Student: An aspartate in one of the target's loops catches my eye, because both a serine and an arginine of the antibody meet it. The target is a DUF3024 domain-containing protein from Saccharospirillum, and the binder is an Fv.

Target sequence: MSASVENPVTLPEFVRRQAEHSLARFLEHRRRGIELTGQLYKTALVIQQTTPHPLTRETVTLPIALLNWHEDRWRLYFRGTRGRWLRVPDSPELSRPEPLLDAVYDDQLGIFWRQ

Starting Fv: VH: EVQLVQSGAEVKKPGASVKVSCKASGYDISSSVMYWVRQAPGQGLEWIGEIIAIRNKRNFNEKFKSRATLTVDTSTSTAYLELSSLRSEDTAVYYCARSFYSGYWGQGTLVTVSS VL: DIQMTQSPSSLSASVGDRVTITCKASQNIGYRLAWFQQKPGKAPKGLIRSAYDLHSGVPSRFSGSGSGTDFTLTISSLQPEDFATYYCQQYRSTPYTFGQGTKVEIK

The two are predicted to dock like this:
Amino acid sequence: MSASVENPVTLPEFVRRQAEHSLARFLEHRRRGIELTGQLYKTALVIQQTTPHPLTRETVTLPIALLNWHEDRWRLYFRGTRGRWLRVPDSPELSRPEPLLDAVYDDQLGIFWRQ
Amino acid sequence: EVQLVQSGAEVKKPGASVKVSCKASGYDISSSVMYWVRQAPGQGLEWIGEIIAIRNKRNFNEKFKSRATLTVDTSTSTAYLELSSLRSEDTAVYYCARSFYSGYWGQGTLVTVSS
Amino acid sequence: DIQMTQSPSSLSASVGDRVTITCKASQNIGYRLAWFQQKPGKAPKGLIRSAYDLHSGVPSRFSGSGSGTDFTLTISSLQPEDFATYYCQQYRSTPYTFGQGTKVEIK
Repeated sequence: MSASVENPVTLPEFVRRQAEHSLARFLEHRRRGIELTGQLYKTALVIQQTTPHPLTRETVTLPIALLNWHEDRWRLYFRGTRGRWLRVPDSPELSRPEPLLDAVYDDQLGIFWRQ
Repeated sequence: EVQLVQSGAEVKKPGASVKVSCKASGYDISSSVMYWVRQAPGQGLEWIGEIIAIRNKRNFNEKFKSRATLTVDTSTSTAYLELSSLRSEDTAVYYCARSFYSGYWGQGTLVTVSS
Repeated sequence: DIQMTQSPSSLSASVGDRVTITCKASQNIGYRLAWFQQKPGKAPKGLIRSAYDLHSGVPSRFSGSGSGTDFTLTISSLQPEDFATYYCQQYRSTPYTFGQGTKVEIK
């Protein structure tokens, strides 16, 4: 028998499986000197960048993008200068996460990837 | 609602320059990407370049790089394409378009180059 | 540069027909593909972004599919107002190239 219950409503099962698959494929991307990781937690996909710190050469892992599932759509966020998640300007709400992950990788506006 | 309204038709001689304006309304031009595309009579679409205002960055089709200048005036919400050293083969309708997410295009500006 | 090849270059169809237009990229572009409709004398109009996502106000008879290198635009039941030229465009890398267009004519 189950001893505990967290908030039972997270992603619908099909959406969760799609997100996990899409994230795994996205994380196969490589840019020179940059490593990506990601996590799916409740309704959010968080993408993190790992790079050597320019002064100490130790690795630093920072969140750079968040995809949140709300009202049957994925929404894309970036990390603002104050450390808050902000909606990406002009970003569509999409039923699939892959095109939003593409937008993170491409970073056309220069708002995701950290130096 | 998003609108892109372009300047009127132009007739130019070979060797001259033309400056086409594109006034944007219904969104923040400084946080989006403006594409420029042209279409010669009876021909397909040709991407000229883009301006990413927030990054002060421009990317060009190499064919136009030496002759094209892209600017944005955020105070008037207006983007500009300037094309110099005009030739008869530059006769085309020139379009501004909002980035690949939006699908919004200006109405087009016919530029005719003839002696 | 990434080349985009559309098929067919033109077609004729009757009202009510299912129409399929394909677009092939010379390199893997993921979902970074848009479809546009252009009627004579008019600016192009965005139909689909991200290979499958319809722009607001686009009729549901239009659909897009594919990823990677092979993409399809389908009109499930052709209407008189769908007489136009259709273009695909990749936005994976600059220059963001278009296909050569597919002219759809009503019989």

Tutor: That is Asp90. Every structure and binding change here is a computational prediction, not an observation. Numbering is sequential along each chain. HC and LC mark the antibody's heavy and light chains, and unmarked residues belong to the target.

The HC reaches Asp90 and the loop around Gln108 and Leu109. The LC covers Pro92 through Pro99, plus the helical Asp102 and Asp106. Each round is compared with the template, the best design so far.

Student: What happens with HC S31K, in CDR-H1, and LC S93I, in CDR-L3?

Tutor: That design is expected to be a stronger binder, and it becomes the template, with both mutations. HC Ser31 only grazes Pro89, whereas lysine's longer chain rests against the ring. HC Arg55 also gains a hydrogen bond to the Gln108 backbone. LC position 93 has no steady contact either way, so the lysine is the likelier contributor, though it isn't tested alone.

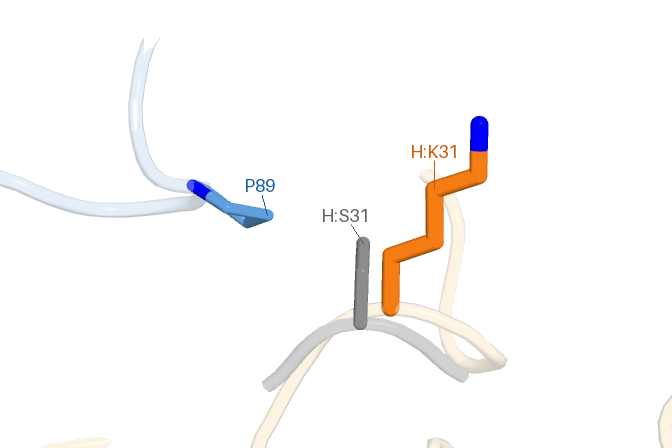
HC S31K beside Pro89, with the old side chain gray, the new one orange and target residues blue. Dashes in these pictures mark polar contacts in a single prediction; some don't hold up in repeat predictions, and the text doesn't count them.

Student: How about HC R55H, in CDR-H2, with LC R49I, in the framework?

Tutor: It is much less likely to bind, by the model. In the template, HC Arg55 holds the Gln108 backbone and lies along Leu109 and Gly110, while LC Arg49 leans on Pro92. Both replacements are shorter and may fall short, but the variant has no reliable pose to inspect.

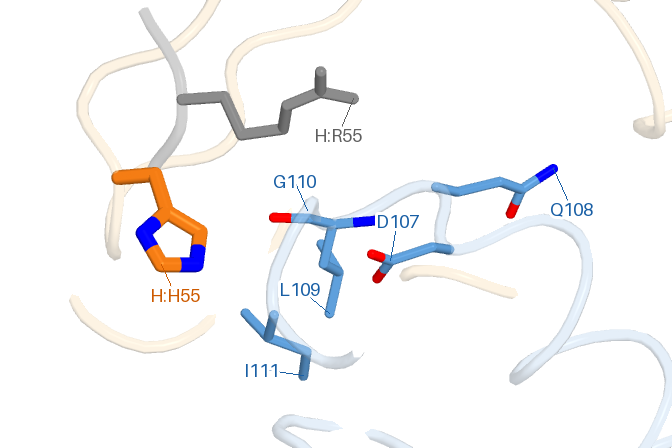
HC R55H with the target loop from Asp107 to Ile111.

Student: And HC R55V with LC S50F, in CDR-L2?

Tutor: A far poorer predicted binder. LC Phe50 extends the serine's Pro99 contact to Pro92 and Leu94, but HC Val55 cannot hydrogen-bond through its side chain and hardly reaches Leu109. HC Ile54 loses Leu109 too. The added contacts apparently don't compensate, or the phenylalanine brings a cost of its own.

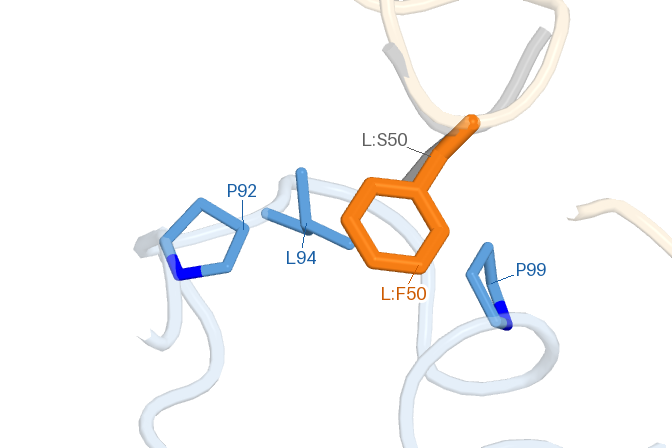
LC S50F with Pro92, Leu94 and Pro99.

Student: What about HC R55Y with LC Y52N, in CDR-L2?

Tutor: The model expects a much weaker binder and finds no dependable pose. Besides HC Arg55, this removes LC Tyr52, which lies against Arg96 and hydrogen-bonds to the Ser95 and Arg96 backbone. Asparagine is polar too, but lacks the ring and the reach.

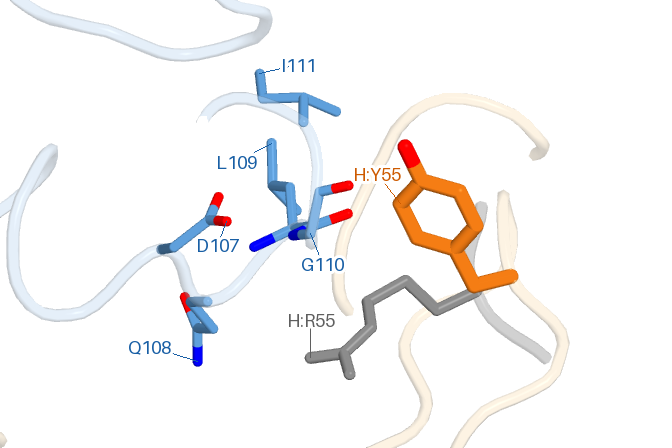
HC R55Y laid onto the template's pose, with Asp107 to Ile111.

Student: Suppose we make HC I54G, in CDR-H2, and HC R98N, in CDR-H3.

Tutor: Binding becomes far less likely, by the model, with no trustworthy pose. HC Ile54 covers Leu109, and HC Arg98 forms a salt bridge with Asp90. Glycine offers no side chain and asparagine no charge, so either loss could matter.

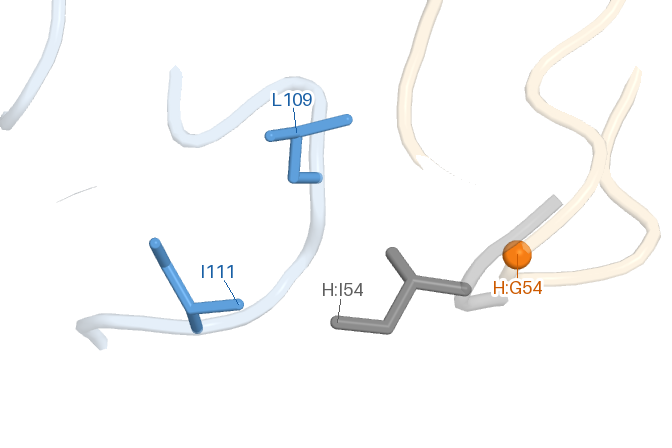
HC I54G with Leu109 and Ile111.

Student: What do HC S99G and HC Y101F do in CDR-H3?

Tutor: They give a poorer predicted binder. HC Tyr101 sits against Asp90 and Pro92, but phenylalanine holds no steady contact, and glycine loses the serine's faint touch on Asp90. The tyrosine's hydroxyl may help seat its ring, although no hydrogen bond from it appears.

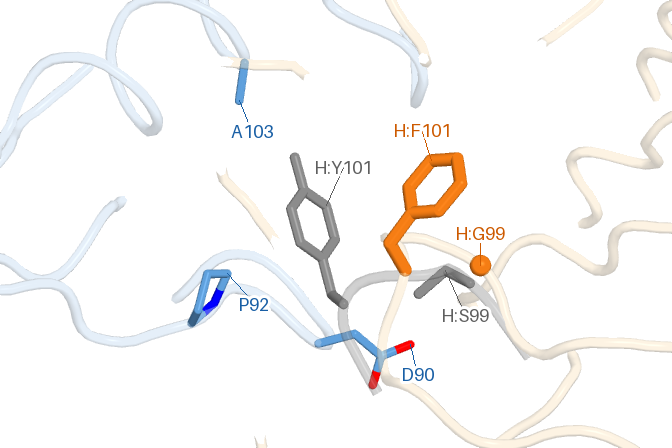
HC Y101F and HC S99G with Asp90, Pro92 and Ala103.

Student: And HC Y101L with LC D53L, in CDR-L2?

Tutor: This one is expected to be a much weaker binder, and its pose is uncertain. HC Leu101 lacks the flat ring that meets Pro92. LC Asp53 lies against Leu94, so leucine might seem a natural partner there, but any benefit is invisible in this pairing.

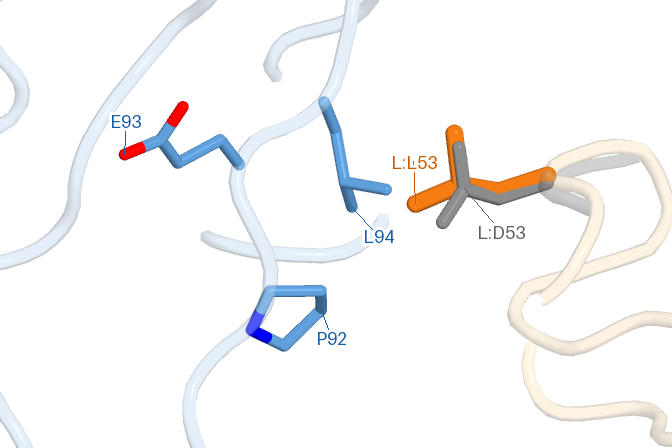
LC D53L laid onto the template's pose, with Pro92, Glu93 and Leu94.

Student: What if HC R55Y comes with LC Y52F?

Tutor: By the model, it is much less likely to bind. LC Phe52 keeps Arg96 and touches Pro99, but has no hydroxyl for the backbone hydrogen bonds. HC Tyr55 gives up the arginine's contacts and just brushes Ile111, while HC Ile54 loses Leu109. Bulk alone seems a poor substitute for those polar contacts.

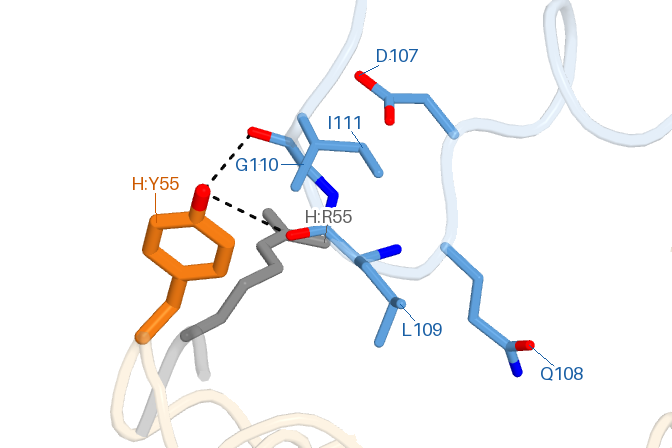
HC R55Y with Asp107 to Ile111.

Student: How does LC R32P, in CDR-L1, fare with LC D53E?

Tutor: It is a much poorer predicted binder, without a credible pose. LC Arg32 forms salt bridges with Asp102 and Asp106, one helical turn apart. Proline removes that charge and constrains the backbone. I suspect it more than the longer acid beside Leu94, but the two aren't separated.

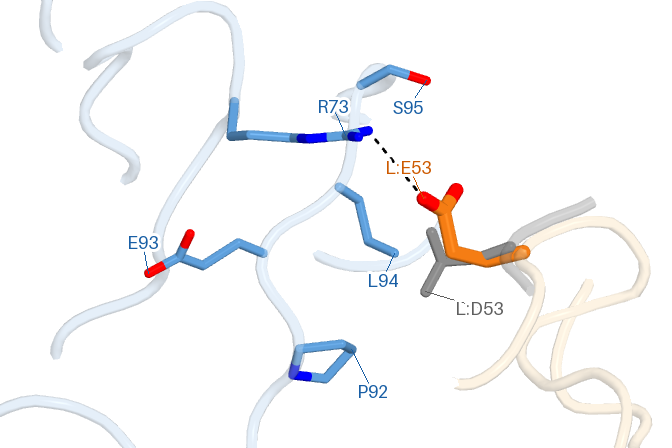
LC D53E with Arg73 and Pro92 to Ser95.

Student: What about HC I52L, in CDR-H2, with HC Y101T?

Tutor: Expect a far weaker binder. The pose shifts, and HC Leu52 touches Pro89 and Leu109 instead of Gln108 and Leu109. HC Thr101 hydrogen-bonds to the Asp90 backbone but leaves Pro92. HC Arg55 loses its Gln108 hydrogen bond, so the gains near Asp90 may come at the other loop's expense.

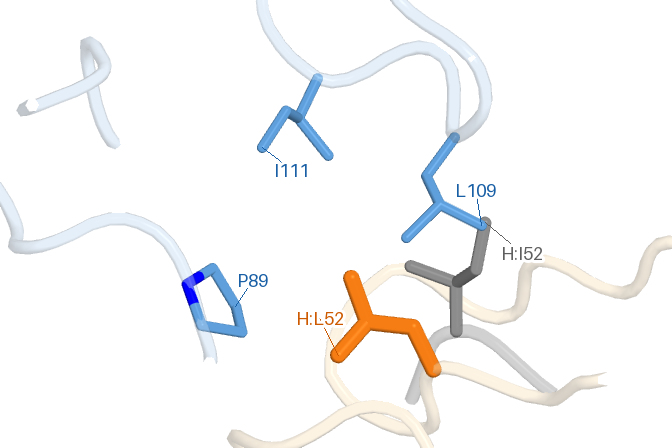
HC I52L with Pro89, Leu109 and Ile111, the template laid onto the new pose.

Student: And HC R55K with LC D53L?

Tutor: The model rates it far less likely to bind and cannot place it with confidence. Lysine keeps the charge but lacks the broad guanidinium group with which HC Arg55 can meet the Gln108 backbone. However, LC D53L also appears in an earlier poor pairing and could be responsible.

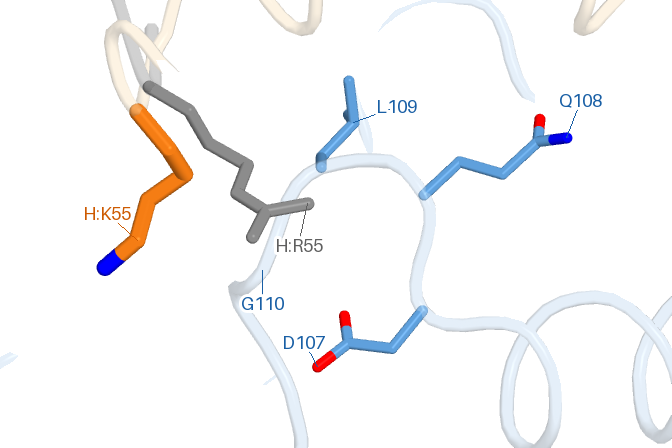
HC R55K with Asp107 to Gly110.

Student: What comes of HC I29F, in CDR-H1, and LC Y96R, in CDR-L3?

Tutor: It is a better predicted binder, and both mutations enter the template. The contacts don't explain why. HC position 29 has no steady target contact before or after, and LC Arg96 only skims Gln108, to which the tyrosine hydrogen-bonds. HC Glu50 also loses its hydrogen bond to Gln108. Extra positive charge might suit this acidic site, but that is conjecture.

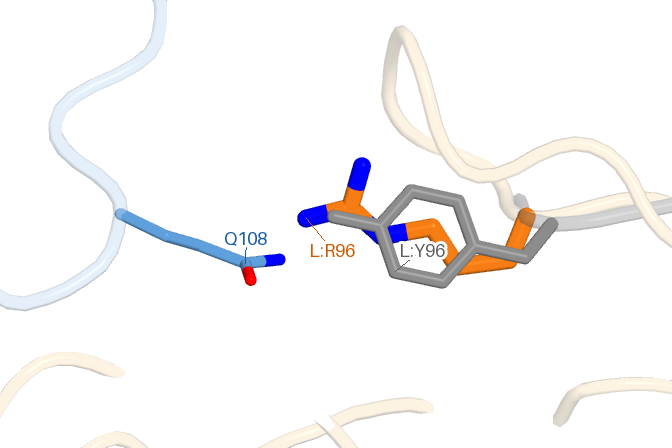
LC Y96R beside Gln108.

Student: How about HC S99G with HC F100S, both in CDR-H3?

Tutor: It is about as likely to bind, by the model, so the template stays. HC position 99 has no steady contact either way, and HC Phe100 has only a glancing one with Gln108, which serine loses. There seems little to give up.

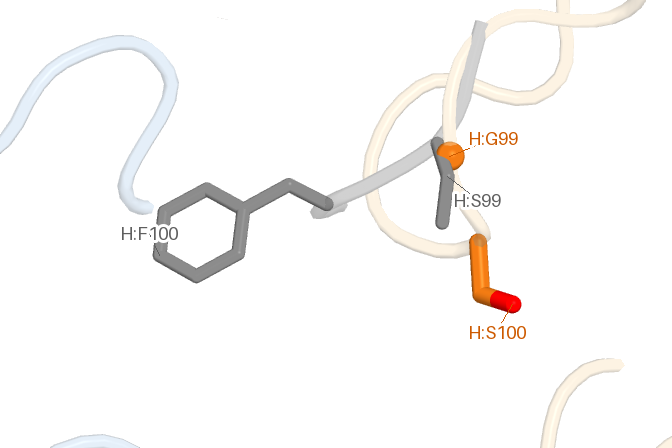
HC F100S and HC S99G, with the template laid onto the new pose and no target residue near enough to draw.

Student: And HC F100S with LC I29V, in CDR-L1?

Tutor: That pair is expected to make a weaker binder. Faint contacts disappear, from HC Phe100 to Gln108 and from LC Ile29 to Asp102, although HC Tyr101 gains a hydrogen bond to Ser91. Since HC F100S is tolerated in the previous round, suspicion falls on the smaller valine, which may support its loop less well.

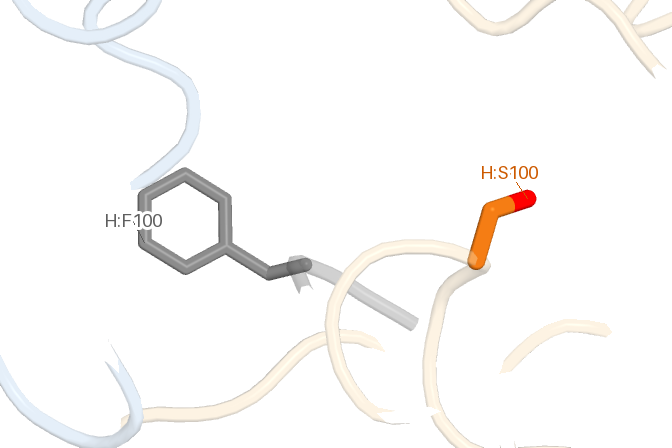
HC F100S, with the template laid onto the new pose and no target residue near enough to draw.

Student: What about HC N56D, in CDR-H2, with HC S99G?

Tutor: It is an equally good predicted binder, more or less, and isn't carried forward. Neither position holds the target before or after. LC Arg96 gains a hydrogen bond to Gln108 while HC Val33 loses touch with it. With HC S99G tolerated twice, the earlier decline points more toward HC Y101F.

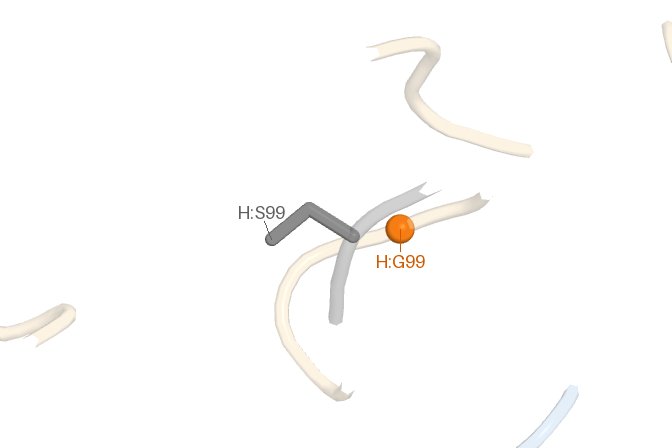
HC S99G, with no target residue near enough to draw.

Student: Suppose HC I52D is paired with HC Y101L.

Tutor: The prediction is a much weaker binder. HC Ile52 rests on Leu109, which the aspartate scarcely reaches, and a charge is a poor match for that greasy side chain. HC Leu101 loses Pro92 and only grazes Asp90. Both target loops lose cover, which probably outweighs a new hydrogen bond from HC Arg55 to the Leu109 backbone.

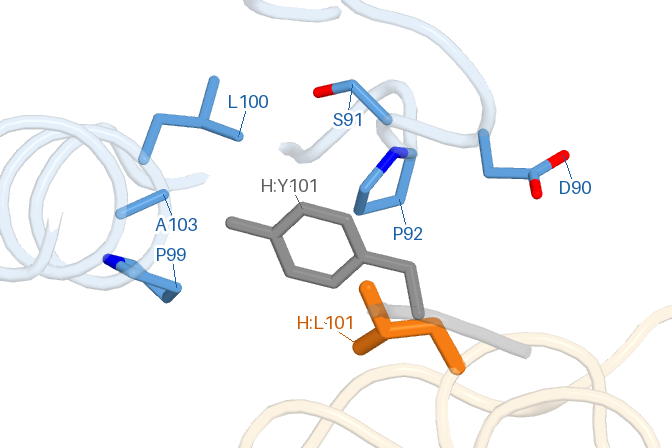
HC Y101L with Asp90 to Pro92, Pro99, Leu100 and Ala103.

Student: And HC S32D, in CDR-H1, with HC R55Y?

Tutor: Far less likely to bind, by the model. HC Ser32 lightly touches Asp90 and Leu109, and aspartate there puts a like charge beside Asp90. Repulsion may explain why HC Arg98 loses its salt bridge and HC Lys31 leaves Pro89. HC Tyr55 keeps Leu109 but drops the Gln108 hydrogen bond.

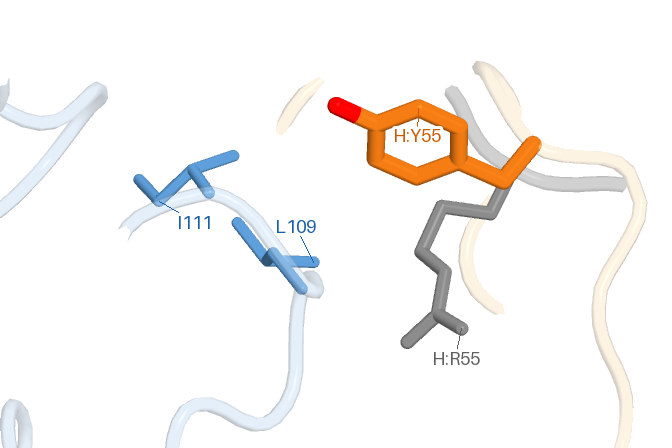
HC R55Y with Leu109 and Ile111, the template laid onto the new pose.

Student: What about HC Y101M with LC Y31V, in CDR-L1?

Tutor: This is a far poorer predicted binder, with no convincing pose. LC Tyr31 hydrogen-bonds to Arg96, lies across Glu98 and Pro99, and bonds to Asp102 through its backbone. Valine could hardly span that surface, and methionine lacks the ring HC Tyr101 lays on Asp90 and Pro92.

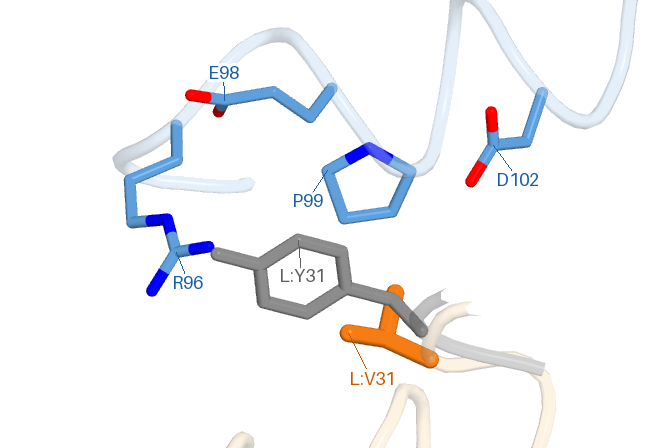
LC Y31V with Arg96, Glu98, Pro99 and Asp102.

Student: Which design comes out best overall?

Tutor: The one carrying HC I29F, HC S31K, LC S93I and LC Y96R. It is expected to be a much stronger binder than the start, and its modelled interface is confident.

Its sequence: VH: EVQLVQSGAEVKKPGASVKVSCKASGYDFSKSVMYWVRQAPGQGLEWIGEIIAIRNKRNFNEKFKSRATLTVDTSTSTAYLELSSLRSEDTAVYYCARSFYSGYWGQGTLVTVSS VL: DIQMTQSPSSLSASVGDRVTITCKASQNIGYRLAWFQQKPGKAPKGLIRSAYDLHSGVPSRFSGSGSGTDFTLTISSLQPEDFATYYCQQYRITPRTFGQGTKVEIK

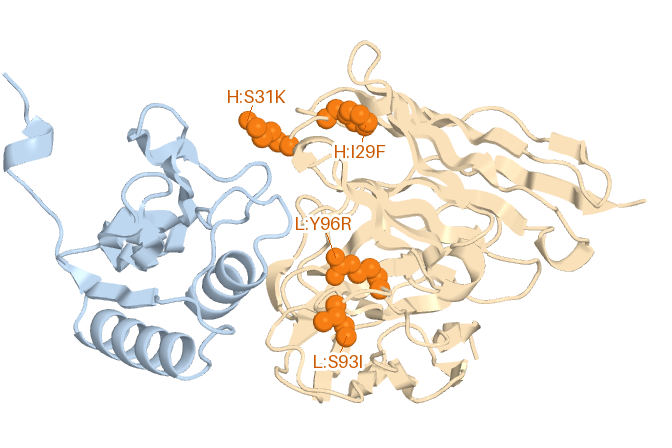
The whole final complex, with the target pale blue, the binder pale orange and side chains that differ from the start as orange spheres.

Student: So what does this target want from a binder?

Tutor: The predictions favor arginines facing its aspartates: HC Arg98 at Asp90, and LC Arg32 at Asp102 and Asp106. They favor tyrosines along the proline-rich stretch: HC Tyr101 at Asp90 and Pro92, LC Tyr31 at Arg96 and Pro99, and LC Tyr52 at the Arg96 backbone. The other loop suits hydrophobic HC Ile52 against Leu109 and HC Arg55 bonded to the Gln108 backbone. A long side chain at HC position 31 can reach Pro89, while HC positions 56 and 99 appear tolerant.

Because the mutations come in pairs, each assignment is an inference. Still, the predictions argue against placing acids beside Asp90 or Leu109, stripping those tyrosines of ring or hydroxyl, and replacing HC Arg55, even with lysine.